The target is a transcriptional regulator of the Lrp/AsnC family from Halobacteria, possibly one domain of it. The binder is an antibody Fv, a heavy and a light variable domain, and each chain is numbered sequentially from its first residue.

Target sequence: MVTAYVMIKANTANVKQLSDAIHGVDAVESCHIVAGDVDLIAKLTADNPDGILEVVGEELRGLEGVEETQTYLTMSEPAAT

What does the site offer? Its helices present D20, A21, H23, G24, E58, E59 and R61, its strands T45 and A46, and its loops V25, D26, A27, V28, G62, L63, E64 and V66. Small and nonpolar patches therefore sit among several acidic side chains. Both the structures and the verdicts on binding are computed, the verdicts from scores of the modelled interfaces; nothing here is measured.

Starting binder, heavy chain then light chain: VH: QVQLVQSGAEVKKPGSSVKVSCKASGGPRKIKVVSWVRQAPGQGLEWMGWIIPFKGTTNYAQKFQGRVIITADESSNTAYMELNSLKSEDTAVYYCAKLRFVPGYGGPPSGRYYIEIWGQGTMVTVSS VL: DIVLTQTPLSLPVSLGDQASISCRSSQSLLHSNGNTYLHWYLQKPGQSPKLLIYKASNRASGVPDRFSGSGSGTDFTLKISRVEAEDLGVYFCSQTVQTPPYTFGAGTKLELK

Here is the predicted structure of the unmutated complex.
């Protein structure tokens, strides 16, 4: 199992609606609206790195309002909470 | 692969209540949407309602409004359906179902769901 | 509520036959987002339903390619190119094009005859 963080730039005024749509994707563990160079950050999990690519390309980038994505695959697991 | 495991069969008297549990297992992911669907003996499938835990929302079919309560515990990845004021017509197998989100392309940032995985079913028999 | 009408309600077949099951919707199942939200399930005797086809024509994981879905708008067809014994049971169509309630067809029983 692998974890990735996807930085998302939005080109829609409906960022809350986009956040809800992103959060609804099975592979998305969390999605937050953020302030800064991007508009949202999503945490993804999949069985392998190809699974992350599939989710980003097929389930995230196709959503209306997603302008760009940048995917950061983690090399180590974050501490459990 | 995710599996939905439901609580065991129940025999109830008219006027009582039943609460069926549905635990998702076989992976670390939390269930995004859970629906409940029932099937009376020899009959078709009837949608009862759903819960979207991360939005904190429920929606019930009008037929069950006021009698059904659907809840979820995200920490245990378990959903519950409680049906009150039971009648003999409520005798059925009750299924929980995991929905999968389908993103929409080329439209508003919205999507729809479909039932991807069904629980094994819980027989609820209402008899005097 | 969107009504789904399945025909036939009972479909007797011999093993190896081609089978065809129809689902007609009272309203278009094409969403403004371009997706068609018509799905097919098989309920084998004594089992819970299982997903076969989602979005009219997409086979679910592990579903043999002898199953195919087609159609658009209001008229949909599930085809089985060569019926096997494990294919026997009740087939349901379902729609999720609008906000709940989601609805199901009455079912088509595929049985040996």
């Amino acid at each position: 199992m692998v974890t990735a963080y996807v930085m998302i730039k939005a080109n829609t005024a409906n960022v809350k609606q986009l956040s809800d749509a992103i959060h609804g994707v099975d592979a998305v563990e969390s999605c937050h609206i953020v302030a800064g160079d991007v508009d949202l950050i999503a945490k993804l999990t999949a069985d392998n790195p190809d699974g992350i690519l599939e989710v980003v390309g097929e389930e995230l980038r196709g959503l209306e309002g997603v302008e760009e994505t940048q995917t950061y695959l983690t090399m180590s697991e974050p501490a459990a909470t | 692969q995710v599996q939905l495991v439901q609580s065991g069969a129940e025999v109830k008297k008219p006027g009582s209540s039943v609460k069926v549990s549905c635990k998702a297992s076989g992976g670390p992911r939390k269930i995004k949407v859970v629906s409940w669907v029932r099937q009376a003996p020899g009959q078709g499938l009837e949608w009862m309602g759903w819960i979207i835990p991360f939005k904190g929302t429920t929606n019930y079919a009008q037929k069950f409004q006021g009698r059904v309560i659907i809840t979820a515990d995200e920490s245990s990845n378990t959903a519950y359906m409680e049906l009150n004021s039971l009648k003999s017509e409520d005798t059925a197998v009750y299924y929980c179902a995991k929905l999968r989100f389908v993103p929409g392309y080329g439209g508003p940032p919205s999507g729809r769901y479909y039932i991807e995985i069904w629980g094994q079913g819980t027989m609820v028999t209402v008899s005097s | 509520d969107i009504v789904l009408t399945q025909t036939p309600l009972s479909l007797p077949v011999s093993l190896g036959d081609q089978a065809s099951i129809s689902c007609r919707s009272s309203q278009s199942l094409l969403h403004s987002n371009g997706n068609t939200y018509l799905h097919w399930y098989l309920q084998k005797p004594g089992q819970s339903p299982k997903l076969l086809i989602y979005k009219a024509s997409n086979r679910a994981s592990g579903v043999p390619d002898r199953f195919s879905g087609s159609g658009s708008g209001t008229d949909f067809t599930l085809k089985i190119s060569r019926v096997e014994a494990e294919d026997l049971g009740v087939y349901f169509c379902s729609q999720t094009v609008q906000t709940p309630p989601y609805t199901f067809g009455a079912g088509t029983k595929l049985e040996l005859k």

Each trial changes the reference, the best-scoring design so far.

Problem: Heavy P108→N swaps a rigid nonpolar residue for a polar one in the third heavy loop. What follows?

Solution: A predicted loss, of plain size, so the reference stays. P108 only grazes the target's Q17 and E64. With N108 the binder's placement is uncertain, so no new contacts can be read, and the old ones are too slight to explain the result.

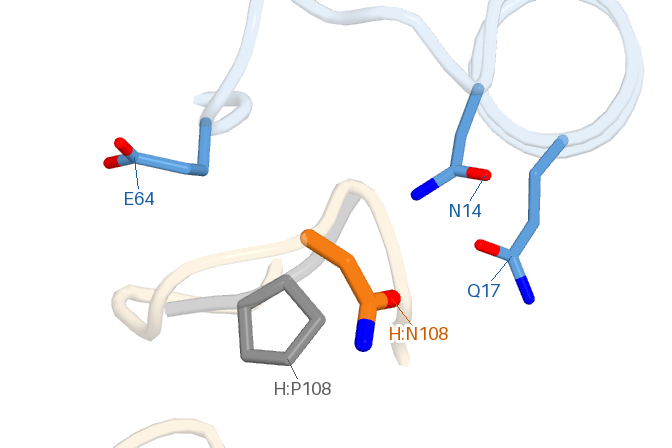
Heavy P108→N near the target's N14, Q17 and E64, with the old side chain gray, the new one orange and the target's residues blue. These views use one predicted model apiece and draw its polar contacts as dashes; the text follows the consensus of the predictions, so the two can differ.

Problem: Two positions along the same loop, heavy S110→F trades a small polar side chain for a large aromatic one. Does the target have a use for it?

Solution: The edit scores plainly above the reference and replaces it. S110 merely brushes the target's L63, whereas F110 lies against N14, Q17, L18 and A21. Heavy P108 also settles against N14 and Q17, while heavy P109 gives up its backbone hydrogen bond and its packing at Q17. The likely reason for the predicted gain is the nonpolar surface that phenylalanine buries.

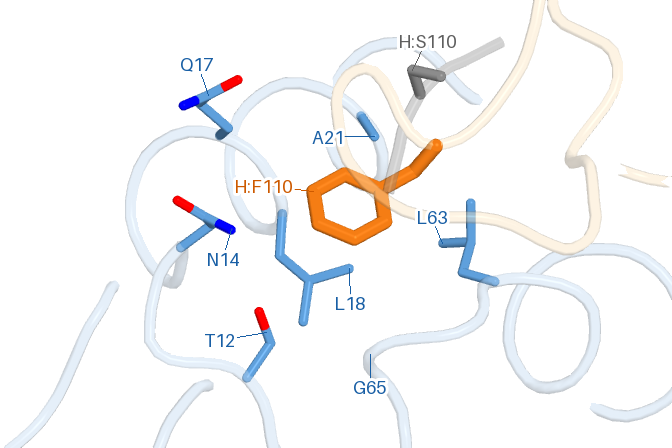
Heavy S110→F beside the target's T12, N14, Q17, L18, A21, L63 and G65.

Problem: Heavy R29→S + heavy K32→V + heavy F101→N changes two basic residues in the first heavy loop and an aromatic one in the third. How does the set fare?

Solution: It scores far below the reference, which stays. R29 lies along the target's D26 and A27 and hydrogen-bonds to the backbone of T45. K32 reaches the backbone of H23 and V28 and rests on H23, G24 and D26. F101 covers A21, G24, V25 and L63. The variant's pose is too unsure to show what replaces all this. Losing two positive charges near D26 probably hurts, but the three edits cannot be separated.

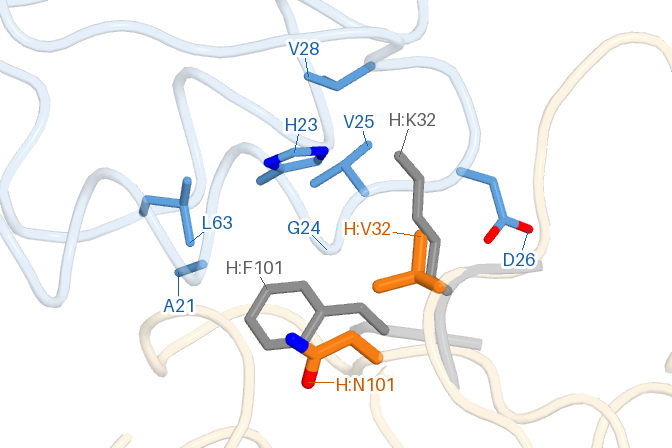
Heavy K32→V and F101→N, laid onto the earlier design's pose, near the target's A21, H23, G24, V25, D26, V28 and L63.

Problem: Heavy F101→E + heavy P103→N puts a negative charge and a polar amide where two nonpolar side chains were. Will the site accept them?

Solution: A large predicted loss; the reference stays. F101 covers the target's A21, G24, V25 and L63, and P103 leans on E59, G62 and L63. Neither new residue has a dependable position in the model. A charge facing a mostly nonpolar patch is a plausible cause, though the pair hides each edit's share.

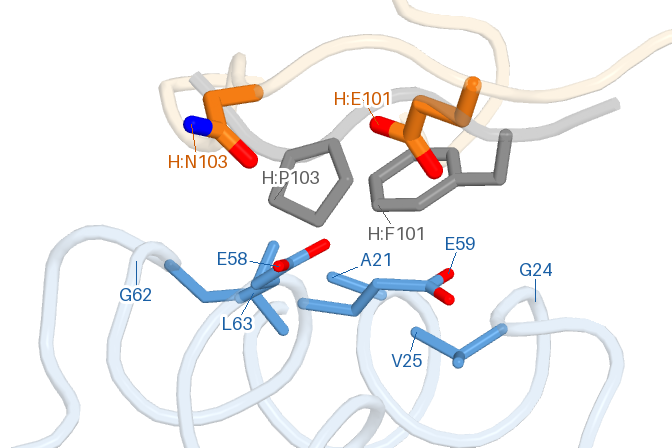
Heavy F101→E and P103→N near the target's A21, G24, V25, E58, E59, G62 and L63.

Problem: Heavy P103→W + heavy Y105→F + heavy G107→T adds bulk at two positions and removes a hydroxyl at the third. Is bigger better here?

Solution: These edits together score far below the reference, so it stands. P103 sits on the target's E59, G62 and L63, Y105 only skims G62 and E64, and G107 has no steady contact. The model cannot place the variant with confidence. Tryptophan may simply be too large for proline's place, but no edit is isolated.

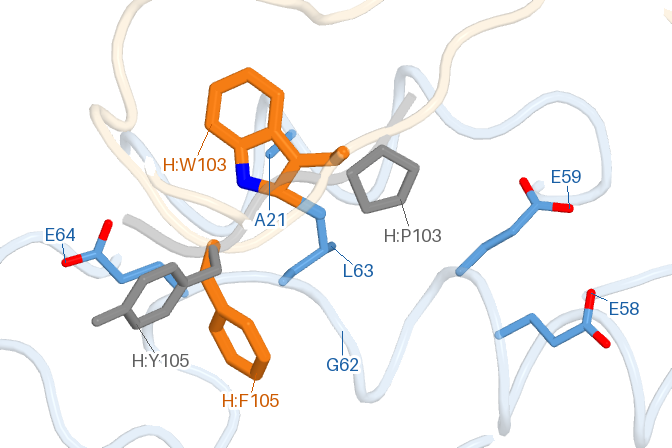
Heavy P103→W and Y105→F near the target's A21, E58, E59, G62, L63 and E64.

Problem: Heavy F101→L keeps the side chain nonpolar but makes it smaller and removes the ring. Is being nonpolar enough?

Solution: Not in this reference, which stays: the predicted loss is large. F101 rests firmly on the target's A21, G24, V25 and L63; L101 meets the same four only lightly. Heavy K32 gains V25, but heavy R100 loses its salt bridge with D26, P103 loses L63 and P108 loses N14. Leucine probably fills less of the space that phenylalanine occupied.

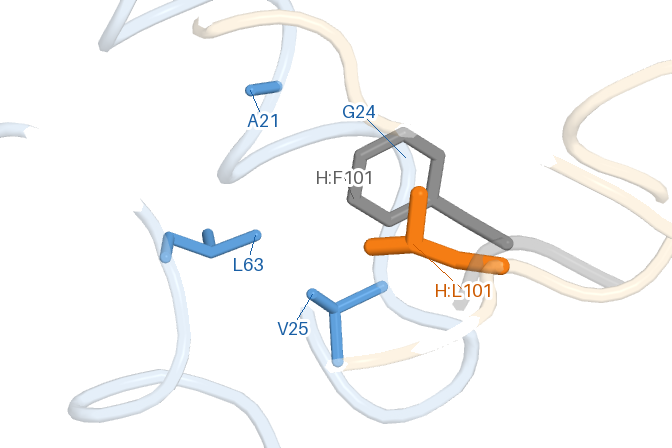
Heavy F101→L against the target's A21, G24, V25 and L63.

Problem: Heavy P28→G + heavy Y105→K strips a side chain from the first loop and puts a positive charge in the third. What does the exchange bring?

Solution: A plain predicted gain, and a new reference. P28 touches the target's M1, and G28 has no steady contact. Y105 skims G62 and E64, while K105 hydrogen-bonds to the backbone of R61 and lies against G62. That new bond is the likelier source of the gain, although the edits were not tried apart.

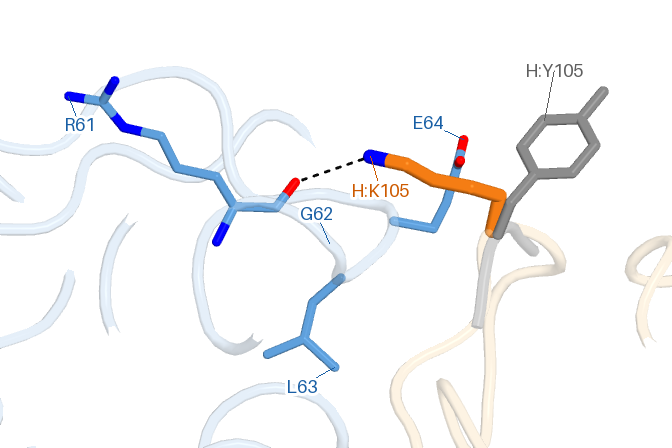
Heavy Y105→K near the target's R61, G62, L63 and E64.

Problem: Heavy V33→A + light P100→S trims one residue in the first heavy loop and changes another in the third light loop. Can such edits matter?

Solution: Together they score plainly above the reference and are carried forward. Neither position has a steady contact with the target, before or after. The contacts leave this predicted gain unexplained, and nothing says which edit provides it.

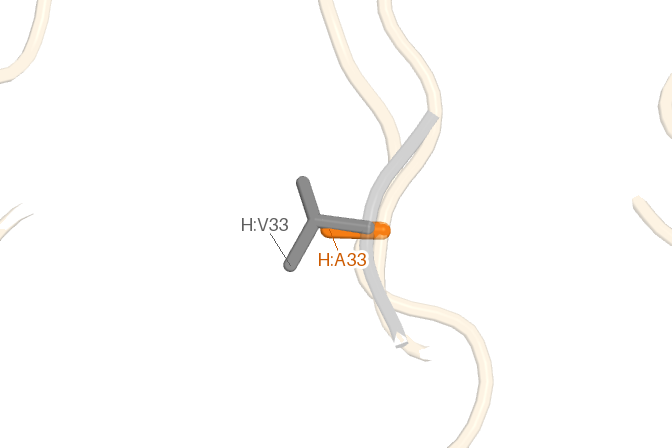
Heavy V33→A, with no target residue close enough to be drawn.

Problem: Heavy F101→Y + heavy G104→Y adds a hydroxyl to one ring and a whole aromatic side chain to a glycine. Does the loop tolerate both?

Solution: Computed binding falls far below the reference, which is kept. Y101 still covers the target's A21, G24 and V25 but leaves L63. G104 shares a backbone-to-backbone hydrogen bond with E64, and Y104 has only a faint touch on L63 instead. Heavy K55 loses D20, K105 its bond to R61 and P108 its contact with N14. Bulk at position 104 may push the loop away, but the edits came as a pair.

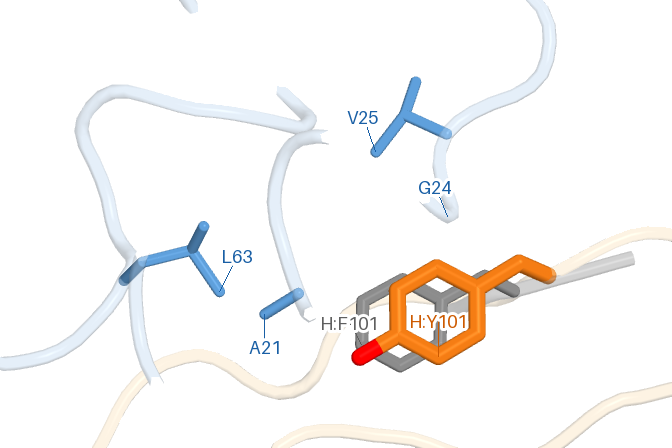
Heavy F101→Y near the target's A21, G24, V25 and L63.

Problem: Heavy K105→F + heavy F110→S turns a charged residue aromatic and an aromatic one small and polar. What is the net effect?

Solution: A predicted loss of plain size, so the reference stays. K105 bonds to the backbone of the target's R61 and lies on G62; F105 just grazes G62. F110 covers N14, Q17, L18, A21 and E64, where S110 holds nothing steadily. P108 also leaves N14. Serine is probably too small to cover that surface, though K105→F may share the blame.

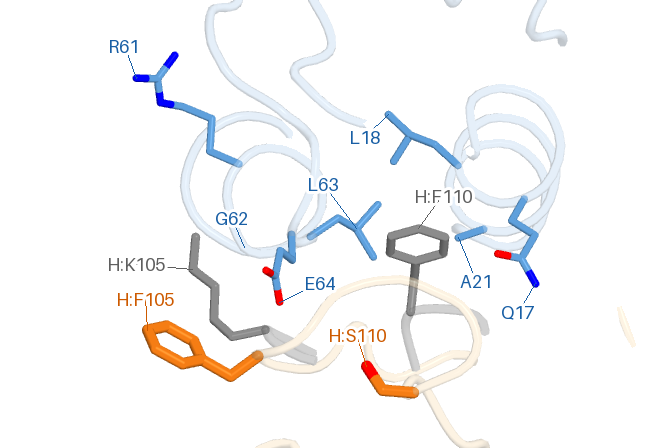
Heavy K105→F and F110→S near the target's Q17, L18, A21, R61, G62, L63 and E64.

Problem: Heavy R29→G + heavy G106→V removes one side chain and adds another. Which way does the score move?

Solution: Down, by a plain margin, and the reference stands. R29 rests on the target's D26 and A27 and hydrogen-bonds to T45, backbone and side chain alike; G29 has no steady contact. V106 skims E64 just as G106 does. Heavy G107 gains a backbone hydrogen bond to E64, but K105 loses both R61 and G62. The missing arginine side chain is a likely cause of the predicted loss, not a proven one.

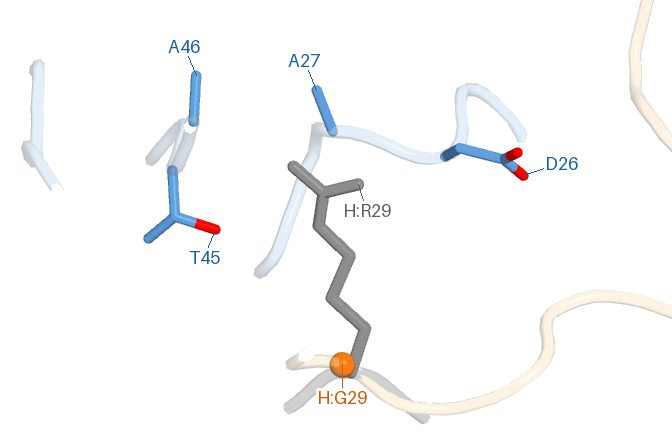
Heavy R29→G near the target's D26, A27, T45 and A46.

Problem: Heavy F110→G is a single edit that removes the whole aromatic side chain. How much rests on it?

Solution: A great deal in this reference, which stays: the variant scores far below it. F110's contacts with the target's N14, Q17, L18, A21 and E64 all go. K105 also loses R61 and G62, and P108 loses N14. Glycine has no side chain with which to cover the nonpolar surface, the probable reason for the predicted loss.

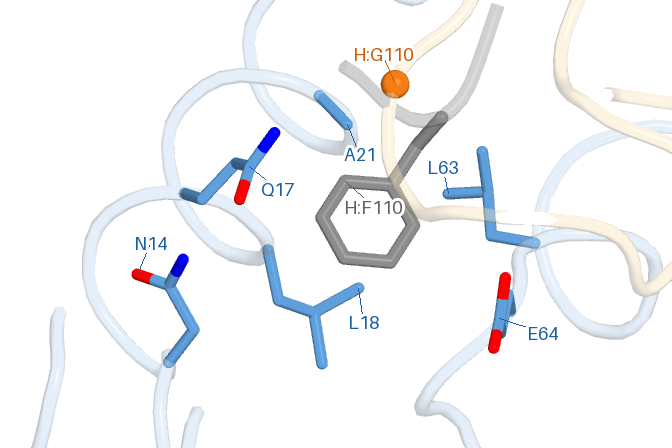
Heavy F110→G near the target's N14, Q17, L18, A21, L63 and E64.

Problem: Heavy R29→F keeps a large side chain but gives up its charge. Can size stand in for charge?

Solution: It does not here; the predicted loss is large and the reference remains. R29's contacts with the target's D26, A27 and T45 shrink to a light touch on D26, and K105 again loses R61 and G62. Phenylalanine's side chain has neither a charge for D26 nor a hydrogen bond for T45, which probably accounts for the drop.

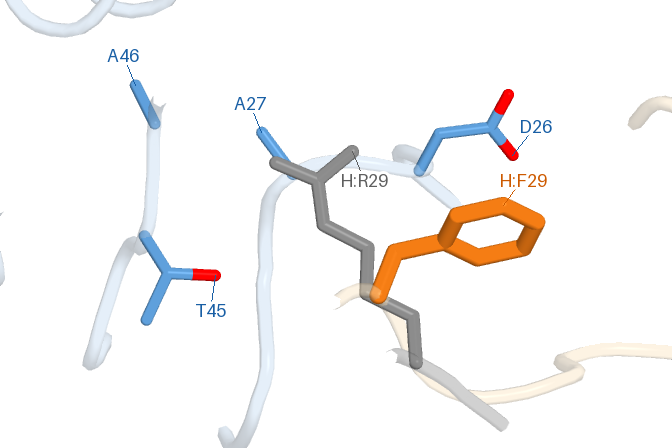
Heavy R29→F near the target's D26, A27, T45 and A46.

Problem: Heavy F54→Y + heavy F101→L + heavy G111→L adds a hydroxyl in the second heavy loop, shrinks one nonpolar residue and creates another. Do they work together?

Solution: A plain predicted gain, and the trio becomes the reference. Y54 stays on the target's D20, H23 and G24 and adds hydrogen bonds to the backbone of D20 and G24. L101 keeps G24 and V25 but gives up A21, which L111 now covers. Heavy K55 forms a salt bridge with D20, and G104 adds a backbone bond with G62. P103 trades L63 for G62, and P108 leaves N14 and Q17. Perhaps L111 makes up for the smaller L101, which scored far lower when tried alone in an earlier reference.

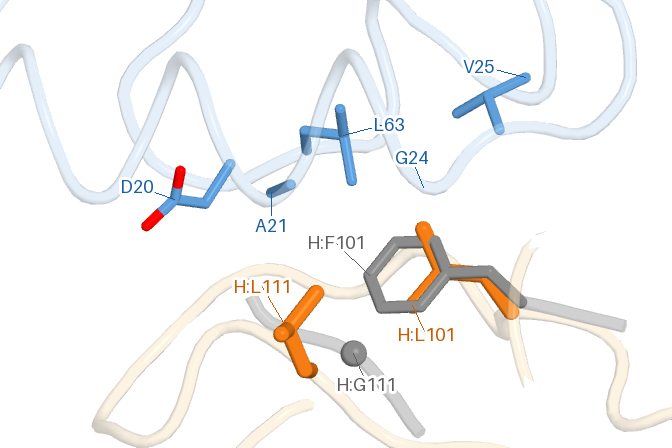
Heavy F101→L and G111→L near the target's D20, A21, G24, V25 and L63.

Problem: Heavy R29→A + heavy Y54→I shortens a basic residue and replaces an aromatic one with a branched nonpolar one. Does the interface hold?

Solution: The pair scores far below the reference, which is kept. A29 only grazes the target's D26, losing A27 and the bond to T45. I54 touches H23 alone, without the hydrogen bonds to D20 and G24. Both replacements lack the polar groups behind those bonds, a likely reason for the predicted loss, with the shares unknown.

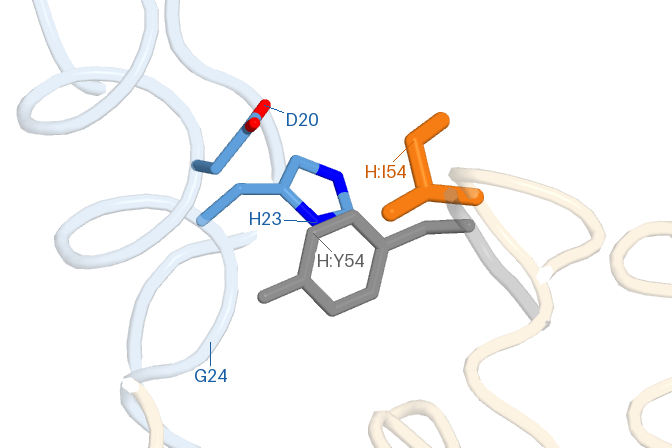
Heavy Y54→I near the target's D20, H23 and G24.

The best design overall is therefore the one with heavy P28→G, V33→A, F54→Y, F101→L, Y105→K, S110→F and G111→L, plus light P100→S. Its predicted binding is far above the start's.

Best design, heavy chain then light chain: VH: QVQLVQSGAEVKKPGSSVKVSCKASGGGRKIKAVSWVRQAPGQGLEWMGWIIPYKGTTNYAQKFQGRVIITADESSNTAYMELNSLKSEDTAVYYCAKLRLVPGKGGPPFLRYYIEIWGQGTMVTVSS VL: DIVLTQTPLSLPVSLGDQASISCRSSQSLLHSNGNTYLHWYLQKPGQSPKLLIYKASNRASGVPDRFSGSGSGTDFTLKISRVEAEDLGVYFCSQTVQTSPYTFGAGTKLELK

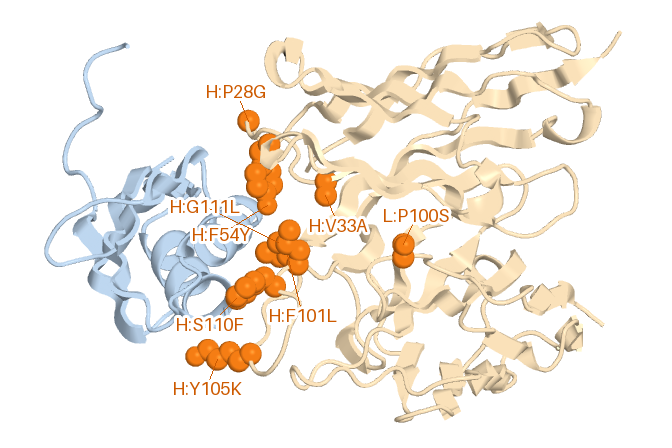
The whole complex, target pale blue and binder pale orange, with the side chains that differ from the start as orange spheres.

So what does this target want from a binder? The predictions favor a heavy chain that brings positive charge to the acidic residues and nonpolar surface to the patches between them. Arginine at 29 is the firmest case: serine, glycine, alanine and phenylalanine all score lower, the last as a single edit. K32 reaches H23, V28 and D26, and its one replacement, valine, fails in company. K55, K98 and R100 pair with D20, D26 and E59, but were never varied.

Position 54 favors an aromatic side chain, preferably one that can also hydrogen-bond. Position 101 favors a nonpolar one, with leucine doing well only alongside the edits at 54 and 111. Lysine at 105 looks better than tyrosine or phenylalanine, though always in mixed trials. Phenylalanine at 110 earns its place when added alone and is missed when removed alone, but it is not among the main contacts of the best design, so its role there is less sure.

What is best avoided? Asparagine at 108, and, with less certainty because edits were combined, polar or very bulky residues at 103, a large side chain at 104, and acid at 101. Heavy E116 still sits near D26 with the same charge, an untested place to look next.